# Fitting a nanobody to carbonic anhydrase

This site on carbonic anhydrase mixes charged side chains, a few hydrophobic ones and exposed backbone. A binder has to cover that surface while compensating the polar groups for the water they lose.

Target sequence: MAEGKFATSVTCMDGRIQLPLAKWIKENYSVDYVDAITEPGVDKKVADNSDLESIKTKVGISINAHKSELIVVSGHYDCAGNPVSDEEHKSQIKKGVEVISSWNTGAKVIGVWVDDTWNVNVL

Starting nanobody: EVQLVESGGGLVQPGGSLTLSCAASGFTFSDYAMAWYRQAPGKKRELVAYIGSKGSTLYMKSVKGRFTISRDNAKNSVYLQMNSLRAEDTAVYYCAADDPDSNTEYWGQGTLVTVSS

Predicted starting complex, target first:
Amino acid sequence: MAEGKFATSVTCMDGRIQLPLAKWIKENYSVDYVDAITEPGVDKKVADNSDLESIKTKVGISINAHKSELIVVSGHYDCAGNPVSDEEHKSQIKKGVEVISSWNTGAKVIGVWVDDTWNVNVL
Amino acid sequence: EVQLVESGGGLVQPGGSLTLSCAASGFTFSDYAMAWYRQAPGKKRELVAYIGSKGSTLYMKSVKGRFTISRDNAKNSVYLQMNSLRAEDTAVYYCAADDPDSNTEYWGQGTLVTVSS
């Protein structure tokens, strides 16, 4: 079994946000590692609540095998996989938090927006 | 009517301790995750500590080892023991309750903690 405390990140695969987001999670919460679960434009995909079996399985592994107590759902500025306005992204992230919370994992679910300076903003 | 009523805030010197309490009513307390948030002047509200309905806990890195969240389902109450307080802990602290199927559903009115010499 992996040692240390884990968080779960449900995030776009965009390489520009991977380090800023993981660093922010570690700097703000008492976790040692961040499991990364990626899909292009994941905020739209989770908000649409369709075709989520792969994501849900990976979240389940993070929760059950790594004992993650935090799930961070994110969207980001200039997302090729979801080319909508910043405000539409934020709405989708909030909806995604509701969808993932409905899975009853026992972990806290939060939504974050990664802005045009790659700063992480809690929604 | 749902109520979350915080108490225990006040003025304390750096290095001191406070215990915050939150008394809940109007919902099935044992089914809800509970949390403490804080908001300092000019800052966004931030999660400080979280306790799941089954007792799992999560802390901000800056408070881990200094703060302890606990719950007493028989008293419908959640607590935040704050030790080794620092000036940056100054904020209004809010009790919150998470619906199992959604985001934070209920909020208290807040209690002010001031850490100053």

Residues are numbered sequentially along each chain, not by an antibody scheme. Every structure and effect on binding here is computed, not measured. Mutations are always in the binder, and each mutant is made from and compared with the incumbent, the best design so far.

## Y50D, Y59R and D101T

Q: Binder Y50 rests against target K108, Y59 hydrogen-bonds through its backbone to target S30, and D101 grazes target E98, S101 and S102. Do Y50D, Y59R and D101T help or hurt?

A: They hurt predicted binding, and no reliable pose emerges. Losing the ring against K108 may contribute, but the effects cannot be separated.

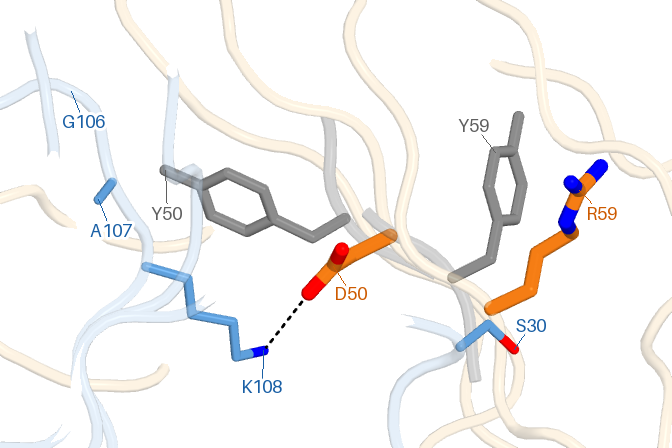
Y59R and Y50D with target S30 and K108, showing old side chains in gray, new ones in orange and target residues in blue. The close-ups each come from a single predicted structure, whose polar contacts are dashed; a bond that most other predictions lack is treated as absent in the text.

## L58M

Q: Binder L58 nestles against target Y29, L70 and K108. Does L58M strengthen the binder's hold?

A: No, predicted binding gets weaker, and the pose becomes uncertain. Branched leucine may fit this hydrophobic patch better than flexible methionine.

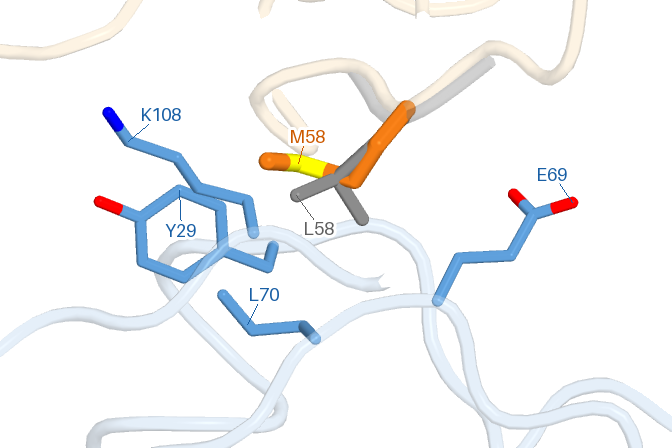
L58M with target Y29, L70 and K108.

## T104R

Q: Binder T104 just brushes target K108. Is T104R harmful or helpful to the complex?

A: Neither; it is predicted to be roughly neutral and is not kept. Arginine finds no steady partner, and binder E105 gains a salt bridge to target K108 without evident benefit.

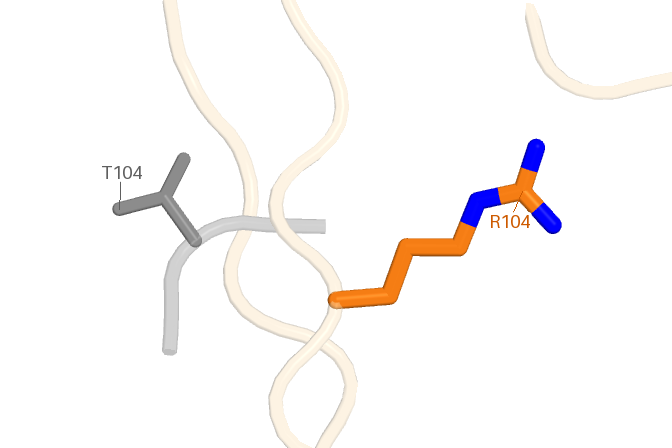
T104R, with the old binder laid onto the new pose and no target residue near enough to draw.

## S102G

Q: Binder S102 lightly touches target S101. Does S102G help or hurt?

A: Neither, by prediction, so serine stays. Glycine keeps the faint contact, suggesting that the hydroxyl adds little.

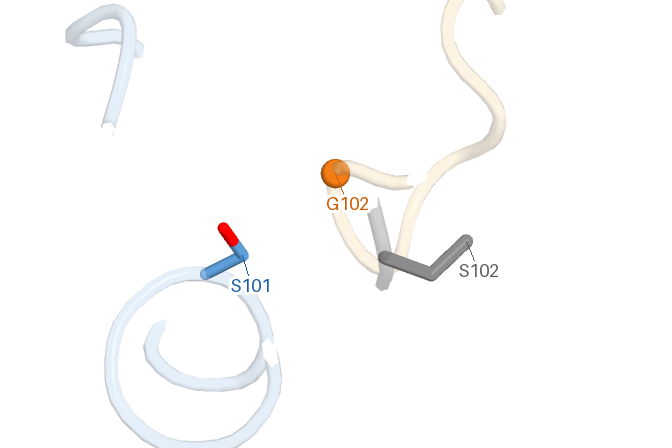
S102G with target S101.

## S102N

Q: Does S102N, replacing that same serine near target S101, tighten the hold?

A: No, modelled binding weakens, with no dependable pose. Asparagine may be too bulky, though the contacts do not explain the loss.

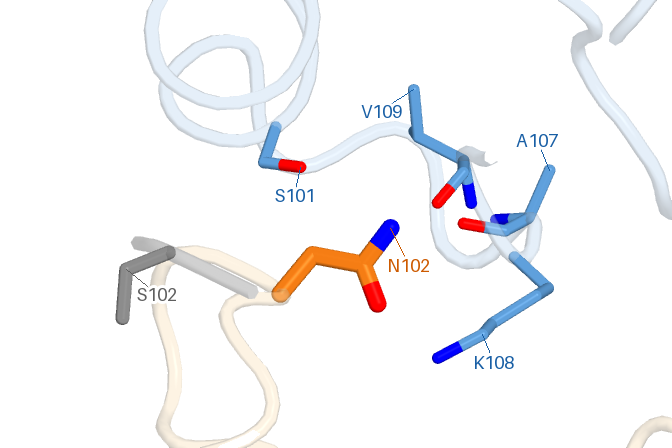
S102N laid onto the earlier design's pose, with target S101, A107, K108 and V109.

## Y50E, D98W and S102T

Q: Binder Y50 lies against target K108, D98 forms a salt bridge with it, and S102 skims target S101. Are Y50E, D98W and S102T harmful or helpful?

A: Very harmful in the prediction, which cannot place the binder reliably. Replacing both a ring and a charged partner of K108 is a plausible cause.

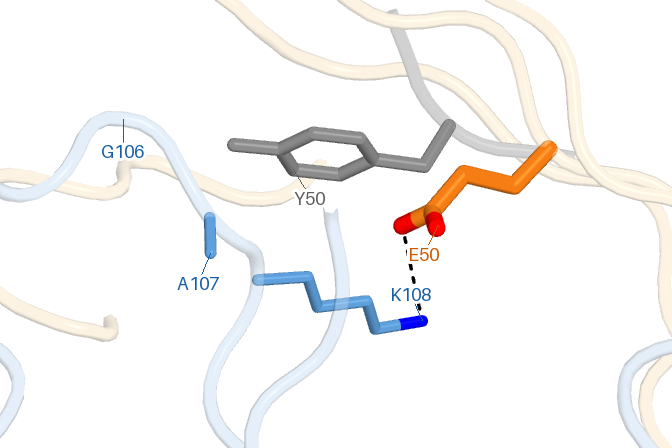
Y50E with target G106, A107 and K108.

## L58Y

Q: Does L58Y, changing the leucine that meets target Y29, L70 and K108, help or hurt?

A: It hurts predicted binding badly and leaves the pose unresolved. Together with the methionine result, this suggests that the patch prefers a compact, branched side chain.

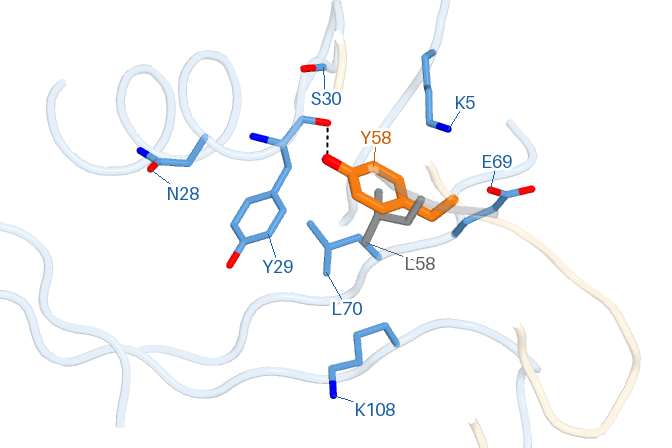
L58Y with target Y29, E69, L70 and K108.

## P100Q and D101P

Q: Binder P100 grazes target S101 and N104, while binder D101 skims target E98, S101 and S102. Do P100Q and D101P strengthen the hold?

A: Yes, predicted binding strengthens, and this mutant becomes the incumbent. Q100 hydrogen-bonds to the backbone of target A107, and P101 rests against target N104. Firmer contacts from this CDR3 loop probably explain the pair's gain.

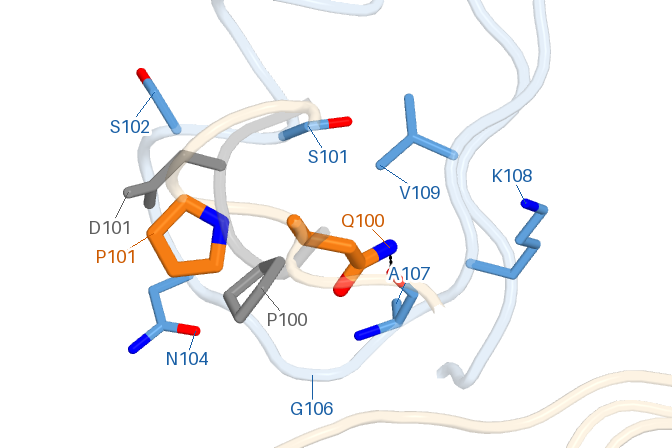
P100Q and D101P with target S101, N104 and A107.

## A33L

Q: Binder A33, in CDR1, has no lasting target contact. Is A33L harmful or helpful?

A: Very harmful, as computed. No trustworthy pose remains, so contacts cannot say why.

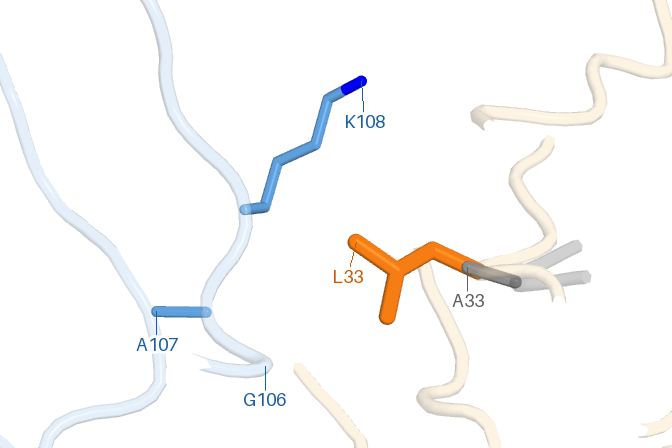
A33L with target G106, A107 and K108.

## G52N

Q: Binder G52, in CDR2, has no steady partner on the target. Does G52N help or hurt?

A: It helps predicted binding and is carried forward. N52 hydrogen-bonds to the backbone of target G106, probably satisfying a polar group that glycine cannot reach.

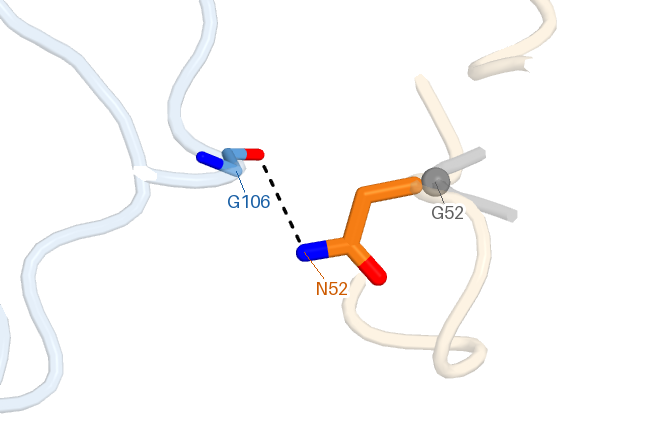
G52N with target G106.

## A33L with N52 present

Q: Binder A33 still makes no steady target contact. Does A33L strengthen this incumbent's hold?

A: No, predicted binding gets weaker. Leucine only brushes target G106, apparently adding bulk without useful packing.

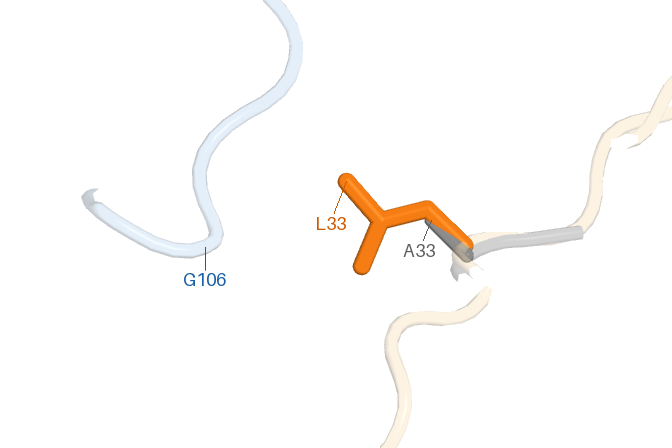
A33L with target G106.

## K54A, L58M and S102I

Q: Binder K54 and S102 lack steady target contacts, while L58 meets target Y29, L70 and K108. Are K54A, L58M and S102I harmful or helpful?

A: Very harmful by prediction, with no reliable pose. L58M is a suspect, given its earlier loss alone, but the others may contribute.

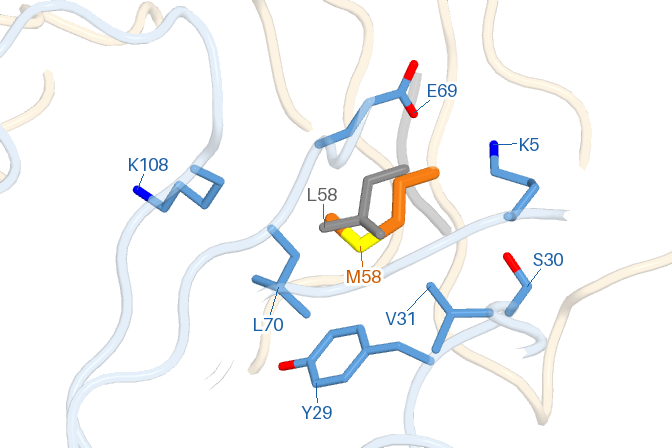
L58M with target Y29, L70 and K108.

## S56R

Q: Binder S56, in CDR2, sits against target E69. Does S56R help or hurt?

A: Neither, as modelled, and the incumbent stands. Arginine lies along target K67 and E69, hydrogen-bonding to the former's backbone and forming a salt bridge with the latter. The cost of dehydrating and ordering it may cancel those gains.

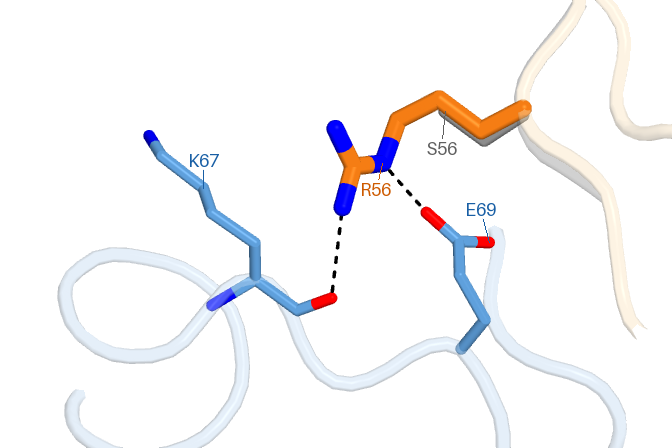
S56R with target K67 and E69.

## Y50P

Q: Binder Y50 now hydrogen-bonds to the backbone of target G106 and leans on target A107 and K108. Does Y50P strengthen the hold?

A: No, predicted binding gets much weaker. Proline keeps only the K108 contact, and binder N52 also loses its bond to G106. Those losses seem to outweigh new contacts from binder Y37, L47 and Q100.

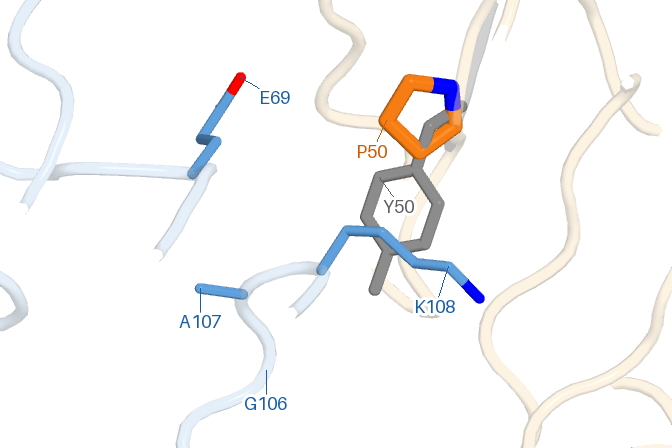
Y50P with target G106, A107 and K108.

## A33L, S56R and D98E

Q: Binder A33 has no steady partner, S56 touches target E69, and D98 pairs with target K108. Are A33L, S56R and D98E harmful or helpful?

A: Helpful in the prediction, and all three are kept. L33 presses against K108, R56 forms a salt bridge with E69, and binder E98 preserves the bridge to K108. Binder Y50 gains hydrogen bonds to the backbone of target E69 and K108, while binder L47 loses touch with K108. Neither A33L nor S56R helps alone, so the longer acid or the combination may be responsible.

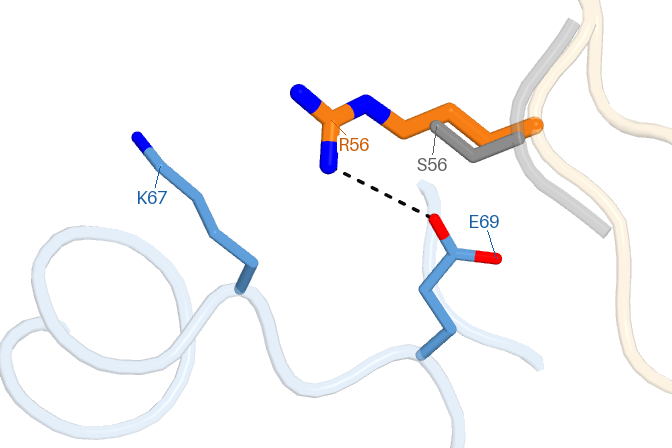
S56R with target K67 and E69.

## Y50P with binder L33, R56 and E98 present

Q: Binder Y50 now contacts target E69, A107 and K108, with hydrogen bonds to the backbone of E69 and K108. Does Y50P help or hurt?

A: It helps predicted binding and joins the incumbent. P50 touches target K108, binder L47 settles against target Y29 and K108, and binder L58 reaches target E69. Binder K64 also no longer sits close to the like-charged target K5. With the changed neighbours, a smaller residue may permit closer packing, which could explain the reversal.

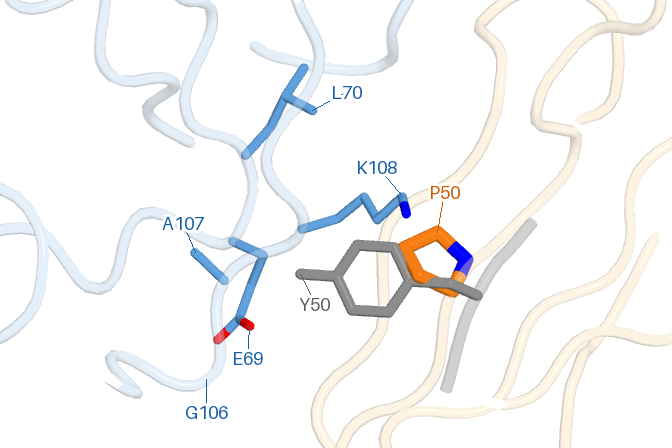
Y50P with target E69, A107 and K108.

## P50Y, S102I and N103G

Q: Binder P50 touches target K108, binder S102 has no steady partner, and binder N103 rests on target E98 and hydrogen-bonds to its backbone. Do P50Y, S102I and N103G strengthen the hold?

A: No, predicted binding gets much weaker. Tyrosine contacts target E69 and K108, but I102 and G103 hold nothing steadily. Binder N52 and L58 lose contacts with E69, and binder Q100 loses its bond to the backbone of target G106. The cost probably reflects this widespread loosening.

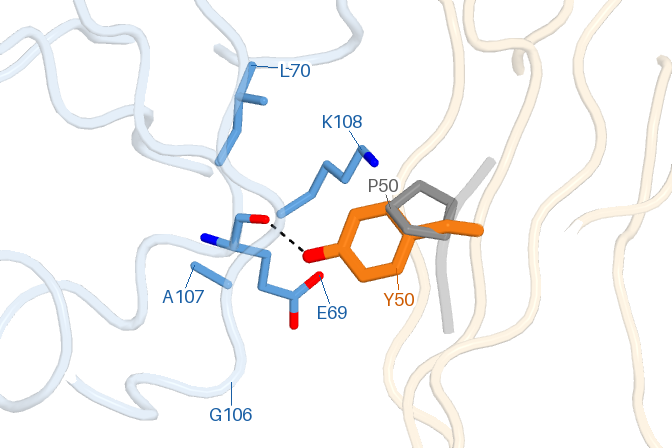
P50Y with target E69 and K108.

## K54G and N103G

Q: Binder K54 has no lasting target contact, while N103 bonds to the backbone of target E98. Are K54G and N103G harmful or helpful?

A: Harmful, as computed. G103 only grazes target E98 and S101, and binder N52 loses its bond to target E69. New polar contacts from binder E98, Q100 and E105 do not compensate. The missing amide or the added flexibility of the glycines may be to blame.

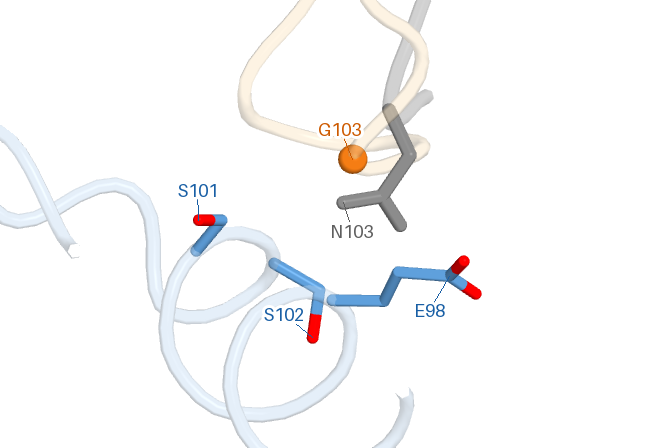
N103G with target E98, S101 and S102.

## What the predictions favor

The best design carries A33L, Y50P, G52N, S56R, D98E, P100Q and D101P. It is predicted to bind far better than the starting nanobody, with a confidently modelled interface.

Final sequence: EVQLVESGGGLVQPGGSLTLSCAASGFTFSDYLMAWYRQAPGKKRELVAPINSKGRTLYMKSVKGRFTISRDNAKNSVYLQMNSLRAEDTAVYYCAAEDQPSNTEYWGQGTLVTVSS

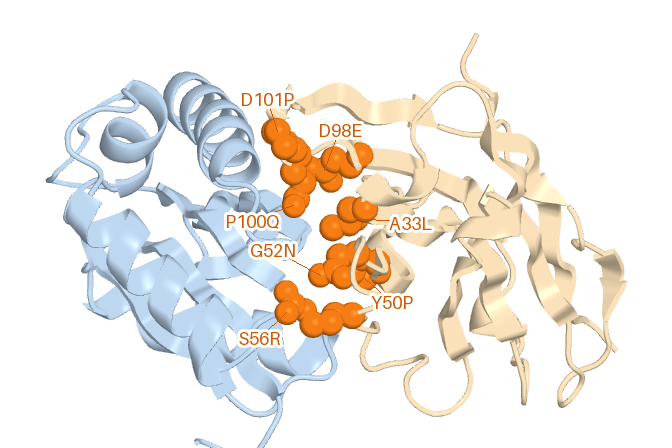
The final complex, with the target pale blue, the binder pale orange and the changed side chains as orange spheres.

The predictions favor surrounding target K108, whose hydrocarbon stem and charged tip suit different partners. Binder L33, L47 and P50 supply nonpolar packing, Y37 a hydrogen bond and E98 an opposite charge. Nearby, binder position 58 prefers leucine against target L70, and binder R56 pairs with target E69, though it brings no predicted gain alone.

They also favor hydrogen bonds to exposed target backbone. The amide-bearing binder residues N52, Q100 and N103 collectively reach target G106, A107 and E98, with binder P101 resting on target N104. The main chain of binder Y59 and K61 pairs with that of target S30 and N28.

The predictions argue against methionine or tyrosine at binder position 58, asparagine at 102, and combinations that put an acid at 50 or remove the amide at 103. Leucine at 33 and proline at 50 are favored only alongside other mutations, so each needs judging with its neighbours in place.